Client: The target is a chemotaxis protein from Vibrio, possibly just one domain of it: MKIEGLILDKSDITAEVKKRFVTEQMFMVGKVNLITTNPTQTITFHVSEELWSDGRGAESLLSLVGQRTTFDLEFKQFNYCDKEGHHLEITGFHLFKLPSVSPMKS

The starting nanobody, numbered sequentially along its chain, is: QVQLVESGGGLVQPGRSLRLSCAASGYTLSDEQIAWYRQAPGKQRELVASINNKDSTKYADSVKGRFTISRDNGKNTVYLQMNSLKPEDTAVYYCNVVLRNYWGQGTQVTVSS

This is the structural model for those sequences.
């Protein structure tokens, strides 16, 4: 889904360290607070390891701070069990792809 | 001009300690998210430790209890204290400003008898 909003400040972009379930290897993902328009509200979306890509995704998002932008988000709501029967719940907005940055004519 | 410079690497015997430094010029580290990575020859780069903008820290299991990441805002520097070094800690160590994708040149750590 397409959501128009504003990343207000660089502090609204955060790296989070996660561990892979089986290997316990650490990796980074992103978390972004977005102020939407019409209506005005705050939502949080998550950025996958692939889109975060050693900070390249963060650099792209940081360039959009203060700039009203349309984000392509996917709402995910999954419940499943791991191999040991533990209930896992994944819910929330996830970035589908990095926003396209249109170059300014100059 | 932003530069990150890692230092403090070297050749040490197993069980010894080193402190790595990551000093920034042209950029302020005090509220940044900083990570230390390492890469051994023939291996993929791996995340070793991170410190977020609220000074919360995370560590790889292989270094937890032995390594400590810290920040000195007065010196615009982030440190990695490495205790009880093992041969498997041998690698080039890099610091990284996570949101800006800024990387240093790396500092070599070699742990050998």
């Amino acid at each position: 889904m397409k959501i128009e909003g504003l990343i207000l400040d660089k502090s609204d972009i955060t790296a989070e360290v996660k561990k892979r379930f089986v290997t316990e290897q650490m990796f980074m993902v992103g978390k972004v607070n977005l102020i939407t328009t019409n209506p005005t509200q705050t939502i949080t979306f998550h950025v996958s390891e692939e889109l975060w890509s050693d900070g390249r995704g963060a650099e792209s998002l940081l360039s959009l701070v203060g700039q009203r932008t349309t984000f392509d988000l996917e709402f995910k709501q999954f419940n499943y069990c791991d191999k040991e029967g533990h209930h896992l719940e994944i819910t929330g907005f996830h970035l589908f792809k990095l926003p396209s940055v249109s170059p300014m004519k100059s | 001009q932003v530069q990150l410079v890692e230092s403090g690497g070297g050749l040490v015997q197993p069980g010894r300690s080193l402190r790595l430094s990551c000093a920034a010029s042209g950029y302020t580290l005090s509220d940044e998210q900083i990570a230390w990575y390492r890469q051994a020859p023939g291996k993929q780069r791996e995340l070793v430790a991170s410190i977020n903008n609220k000074d919360s820290t995370k560590y790889a299991d292989s270094v937890k209890g032995r390594f400590t990441i810290s920040r000195d805002n007065g010196k615009n520097t982030v440190y990695l204290q490495m205790n009880s070094l093992k041969p498997e800690d041998t690698a080039v160590y890099y610091c990284n400003v996570v949101l800006r994708n800024y990387w240093g040149q790396g500092t070599q750590v070699t742990v050998s008898s």

Consultant: All the structures and binding outcomes here are computed predictions, not measurements.

Client: If Y27W, E32W and V98E were adopted, would they be worth keeping?

Consultant: No, predicted binding declines sharply. In the parent, Tyr27 grazes target Lys10, Glu32 forms a salt bridge with that lysine, and Val98 rests on target Met28. The mutant has no reliable placement. Removing the bridge and putting a charge beside methionine could both hurt, but their effects can't be separated.

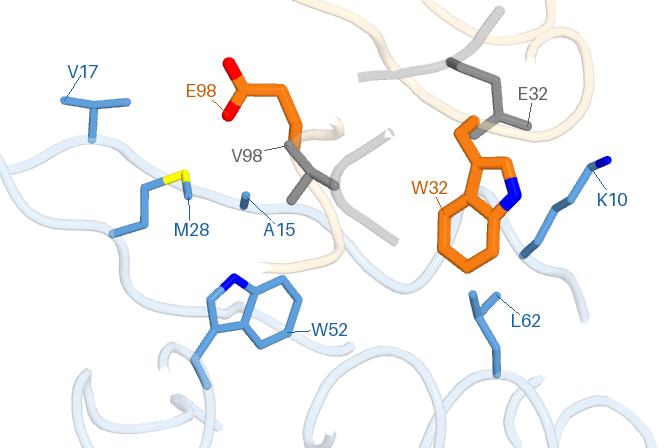
V98E and E32W near target Lys10 and Met28, with old side chains gray, new ones orange and target residues blue. Throughout, dashed lines are the polar contacts of just the one model drawn; the text follows the consensus of the predictions, so the two can differ.

Client: Do Y27D, N53R and L99I strengthen or weaken the complex?

Consultant: They are predicted to strengthen it, so this mutant becomes the parent. Asn53 in CDR2 has no lasting contact, whereas the longer Arg53 hydrogen-bonds to the target backbone at Lys10 and Ile13 and lies against Ser11. In CDR3, Leu99 rests on target Trp52, while Ile99 also reaches Ile13, Thr14 and Ala58. Asp27 makes no stable contact, and binder Arg100 leaves target Leu62. The new hydrogen bonds and broader packing plausibly share the credit.

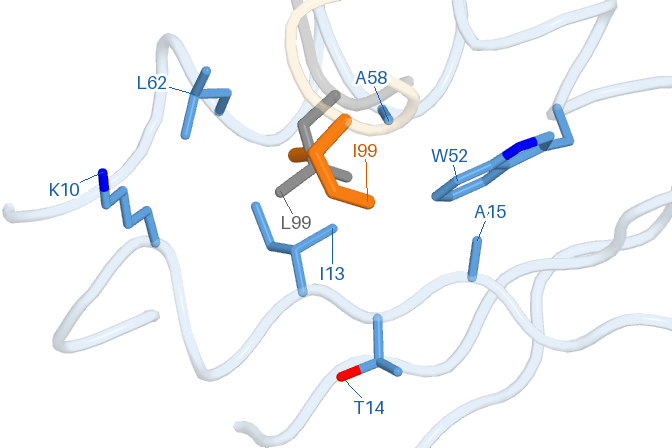
L99I among target Ile13, Thr14, Trp52 and Ala58.

Client: After E32I, R53P and V98S, how well does the nanobody bind?

Consultant: Probably far less well, and its position becomes uncertain. Isoleucine cannot keep the salt bridge to target Lys10, proline cannot donate arginine's hydrogen bonds, and serine offers target Met28 less nonpolar surface. Any of these could matter.

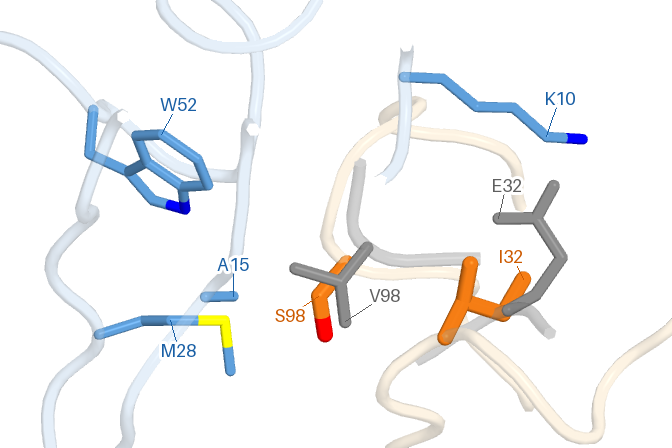
V98S and E32I with target Lys10 and Met28.

Client: How's binding affected by Q33N, R53W and I99L?

Consultant: Very negatively, in the prediction, with no dependable complex to inspect. The parent's Gln33 in CDR1 hydrogen-bonds to the backbone of target Ala15, and asparagine may be too short for that. Tryptophan may not reproduce Arg53's backbone bonds, and leucine restores the side chain that packed less widely at 99.

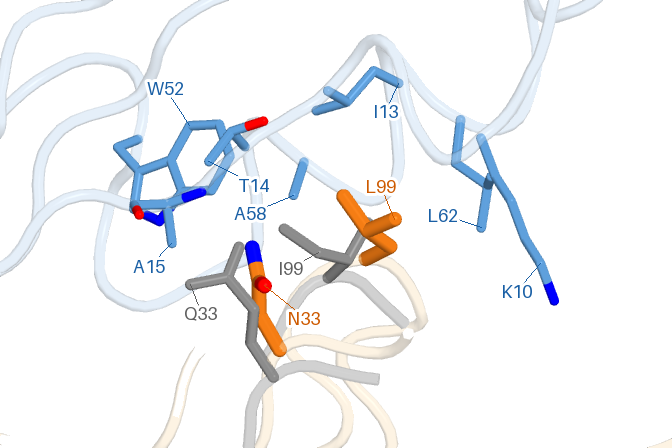
I99L and Q33N near target Thr14, Ala15 and Trp52.

Client: Would Y59E be worth keeping?

Consultant: Yes, modelled binding improves, and it is carried forward. Binder Tyr59 in CDR2 only brushes target Lys19 and Met26, and the glutamate only brushes Met26. The contacts don't explain the gain. A negative charge in the vicinity of Lys19 might help, but no salt bridge appears.

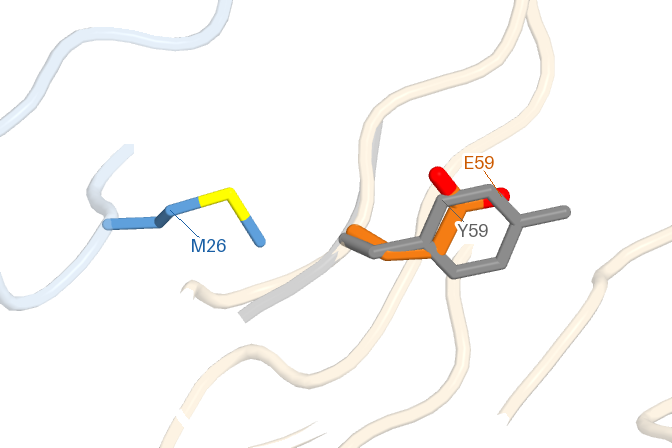
Y59E beside target Met26.

Client: Do E59T, I99V and N101E make the complex stronger or weaker?

Consultant: Much weaker, by prediction. Thr59 still skims target Met26. The smaller Val99 keeps target Ile13 and Trp52 but loses Thr14, Ala58 and Leu62, although binder Val98 picks up Ala15 and Trp52. Binder Asn101 lies against target Gly55 and Glu59, while Glu101 keeps only Gly55. Thinner packing and repulsion from the target's glutamate are both plausible causes.

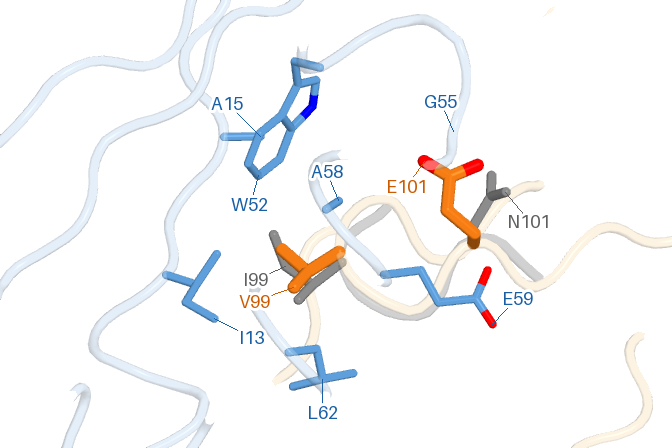
I99V and N101E with target Ile13, Trp52, Gly55 and Glu59.

Client: How well does it bind after R53E, K58I and R100E?

Consultant: Probably less well than the parent. Glu100 turns a like-charge encounter with target Lys10 into a salt bridge. Ile58 keeps Lys58's contact with target Val17 and adds Met26, which binder Ala60 also reaches. But Glu53 cannot donate hydrogen bonds to backbone carbonyls and loses Arg53's hold on target Lys10 and Ile13. That loss seems to outweigh the gains.

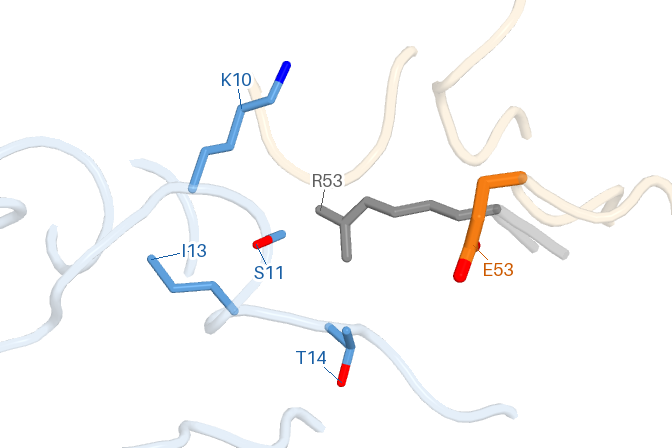
R53E near target Lys10, Ser11, Ile13 and Thr14.

Client: What does R100N alone do to binding?

Consultant: Very little in the prediction, so the parent stays. Asn100 hydrogen-bonds to target Lys10 where arginine brought a like charge, and binder Ile99 gains contact with that lysine. The chemistry looks more comfortable without giving a clear benefit.

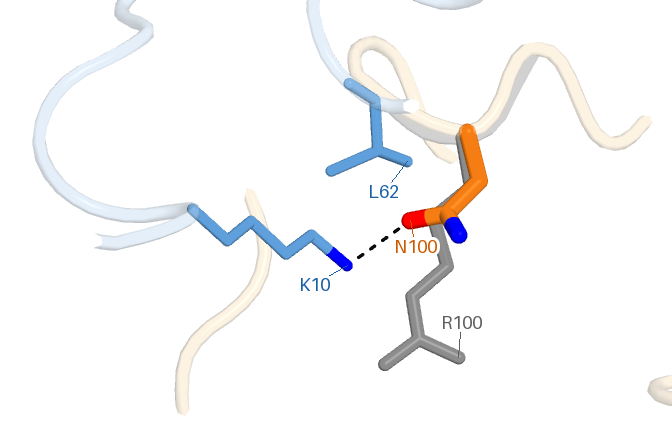
R100N with target Lys10 and Leu62.

Client: If E32F were adopted, would it be worth keeping?

Consultant: No, predicted binding falls steeply. Phe32 lies against target Lys10 but cannot pair with its charge. Binder Arg53 also loses its backbone bonds to target Lys10 and Ile13, and Ile99 leaves target Thr14. New contacts from binder Asp31 to Lys10 and Val98 to Trp52 don't compensate. As this is a single replacement, it suggests that the salt bridge helps hold neighboring contacts in place.

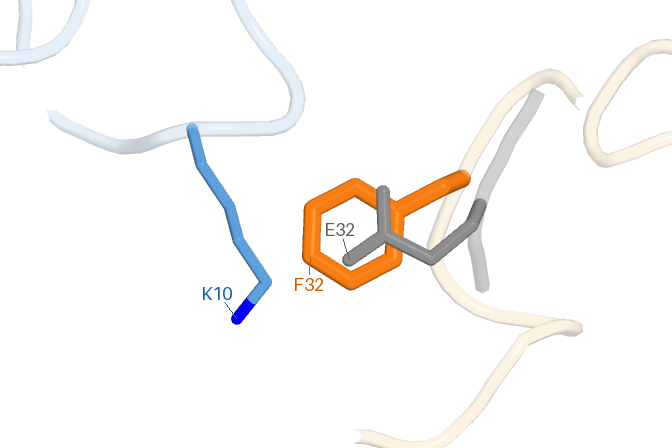
E32F beside target Lys10.

Client: Does I99N strengthen or weaken the complex?

Consultant: It greatly weakens the modelled complex, leaving no trustworthy binding arrangement. The parent's Ile99 nestles among target Ile13, Thr14, Trp52, Ala58 and Leu62. Asparagine is similar in size but polar, and this largely hydrophobic patch probably cannot repay the cost of stripping water from its amide.

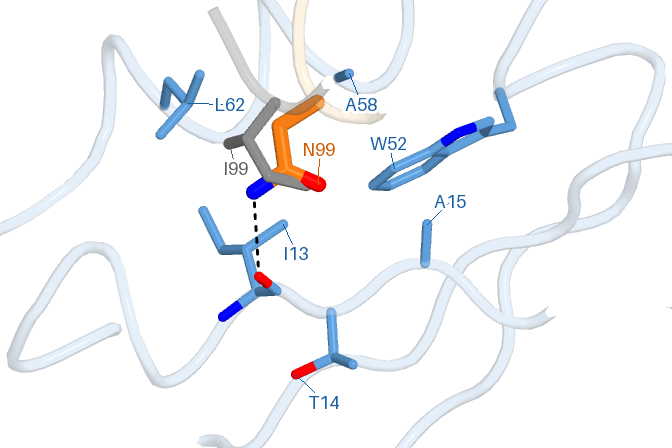
I99N among target Ile13, Thr14, Trp52, Ala58 and Leu62.

Client: After R53N, V98I and I99T, how well does it bind?

Consultant: Probably much less well, with no settled docking position. Returning to Asn53 removes the arginine that bonds to the target backbone, Ile98 adds bulk by target Met28, and Thr99 brings a hydroxyl to the hydrophobic patch. Trouble at 99 would fit the I99N result, though it isn't isolated here.

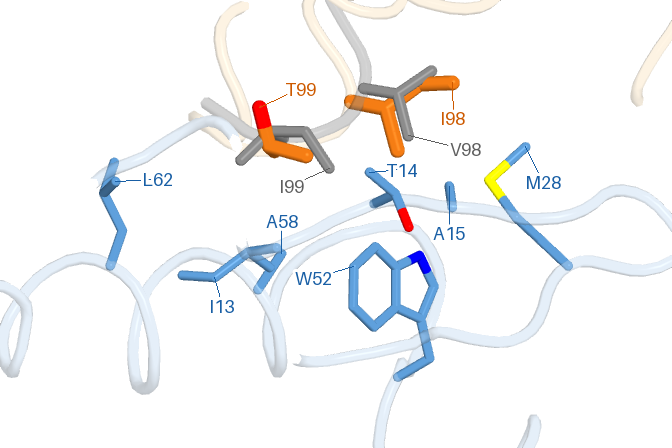
I99T and V98I near target Ile13, Met28 and Trp52.

Client: How's binding affected by D31N, K58E and R100N?

Consultant: Positively, according to the prediction, and this is the new parent. Position 31 has no persistent contact either way, and Glu58 rests on target Val17 as lysine does. Asn100 replaces the like-charge pairing with a hydrogen bond to target Lys10 and touches Leu62, while binder Ile99 also reaches Lys10. Since R100N alone changes little, the gain presumably involves the other replacements or the combination. The contacts don't say which.

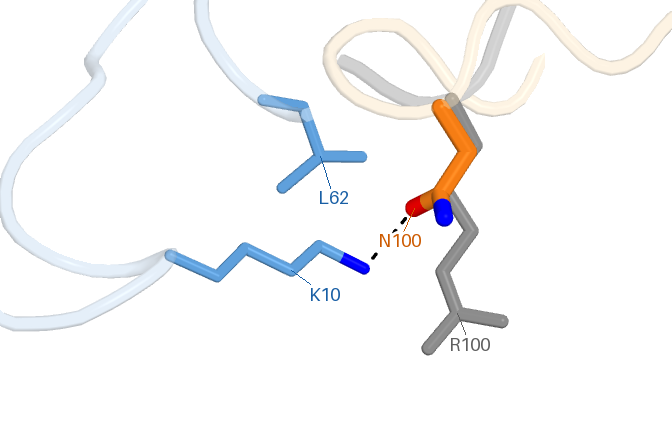
R100N with target Lys10 and Leu62.

Client: Would A35L, R53K and I99L be worth adopting?

Consultant: No, computed binding drops heavily and the placement is unreliable. The parent's Ala35 just reaches target Met28, so leucine might crowd it. Arg53 now hydrogen-bonds to target Thr14 as well as the backbone, a network lysine may not match despite its charge. Leu99 changes the shape presented to target Trp52, but the starting design docks with leucine there, so it may not be the whole cause.

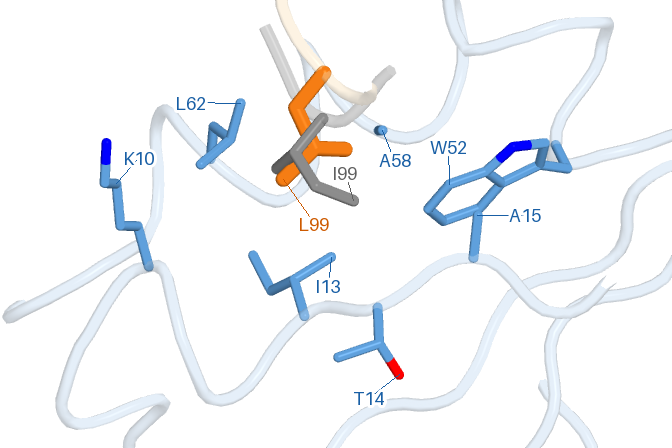
I99L among target Lys10, Ile13, Thr14, Trp52 and Leu62.

Client: Do Q33S, E58K and E59Y strengthen the complex or weaken it?

Consultant: They are expected to weaken it severely, and no convincing arrangement emerges. Serine is probably too short for Gln33's bond to the backbone of target Ala15. The other replacements undo changes from improved mutants, beside target Val17 and Met26. Earlier parents dock with Lys58 and Tyr59, which casts suspicion on Ser33 without proving it responsible.

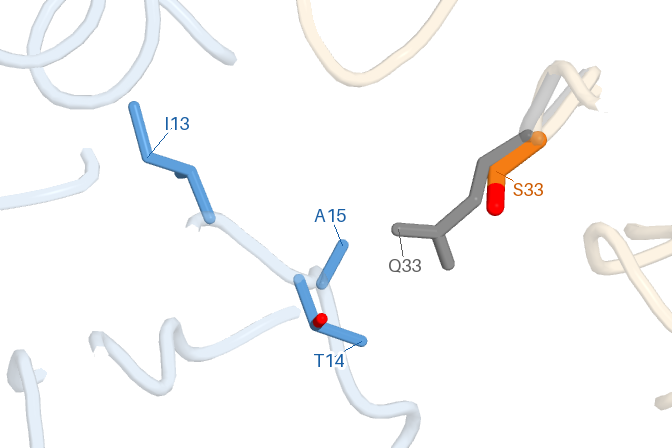
Q33S laid onto the parent's pose, near target Ile13, Thr14 and Ala15.

Client: How well does it bind after E32D, Q33A and N100K?

Consultant: Probably far less well. Asp32 keeps the charge but only grazes target Lys10, suggesting that reach matters too. Ala33 loses the bond to target Ala15, and Lys100 swaps a hydrogen bond to Lys10 for a like charge. Binder Arg53 loses its bonds to target Lys10 and Thr14, and framework Leu47 leaves target Val17. A new contact between binder Asn101 and target Arg56 doesn't make up for all that.

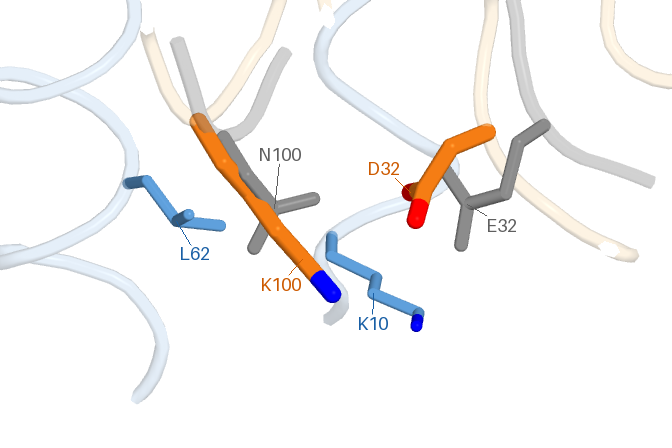
N100K and E32D with target Lys10 and Leu62.

Client: How's binding affected by T28S?

Consultant: It isn't, really, in the prediction, and the parent is retained. Neither threonine nor serine at this CDR1 position stays in contact with the target, so the lost methyl group probably has little to do there.

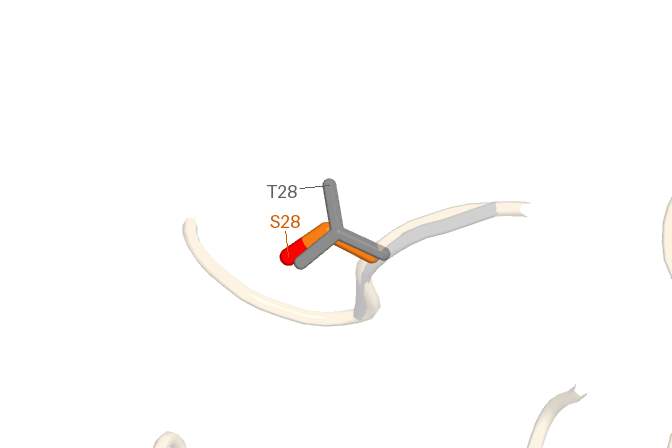
T28S, with no target residue close enough to be drawn.

Client: If S30A were adopted, would it be worth keeping?

Consultant: Not especially; predicted binding barely changes, so it isn't kept. Binder Ser30's hydroxyl has no regular partner on the target, and alanine finds none either.

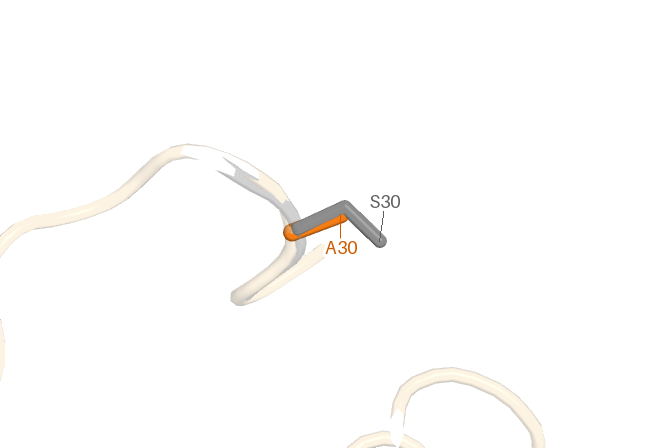
S30A, with no target residue near enough to be shown.

Client: Do S50E, V98Q and N101M strengthen or weaken the complex?

Consultant: They weaken it greatly in the prediction, leaving its geometry in doubt. Binder Ser50 skims target Val17 and Met28, and Val98 rests on Met28, so glutamate and glutamine bring larger polar groups to a nonpolar surface. Met101 cannot keep Asn101's hydrogen bond to target Glu59. All three may contribute.

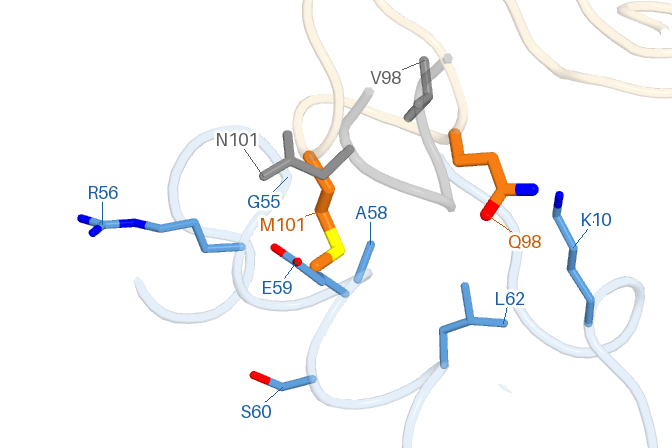
N101M and V98Q laid onto the parent's pose, near target Gly55, Arg56 and Glu59.

Client: Which design comes out best overall?

Consultant: The one carrying Y27D, D31N, N53R, K58E, Y59E, L99I and R100N. It is predicted to bind far better than the start, with a confidently modelled interface. Its sequence is: QVQLVESGGGLVQPGRSLRLSCAASGDTLSNEQIAWYRQAPGKQRELVASINRKDSTEEADSVKGRFTISRDNGKNTVYLQMNSLKPEDTAVYYCNVVINNYWGQGTQVTVSS

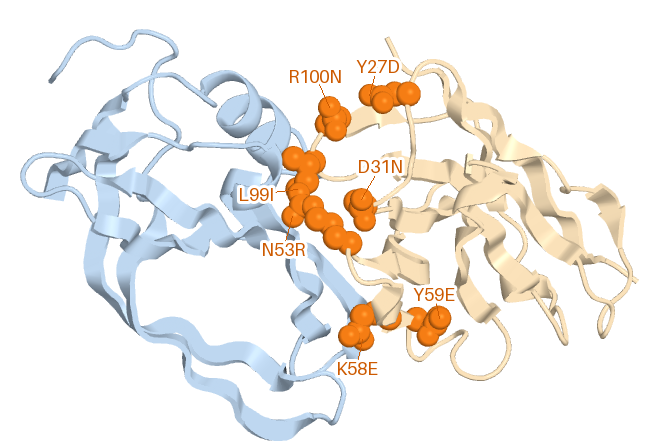
The final complex, with the target pale blue, the binder pale orange and side chains that differ from the start as orange spheres.

Client: What does this target want from a binder?

Consultant: The predictions favor a long acidic side chain at binder position 32, for a salt bridge with target Lys10, and a nonpolar one at 99, best isoleucine, against target Ile13, Thr14, Trp52 and Leu62. Single replacements support both positions. Evidence from combined replacements favors long hydrogen-bonding side chains, Arg53 and Gln33, along the target backbone from Lys10 to Ala15, with compact, nonpolar Val98 on target Met28 and Asn101 bonding to target Glu59.

Glutamate at binder 59 helps in the model for unclear reasons, while Glu58 and Asn100 are favored only as part of a group. Framework Leu47 covers target Val17, Met26, Phe27 and Met28, and binder Asp61 pairs with target Lys19, though neither is varied here. Binder positions 28 and 30 tolerate small changes.

The predictions argue against losing the charge or reach at 32, putting polar groups at 98 or 99, shortening 33, or giving up Arg53's backbone bonds for contacts elsewhere.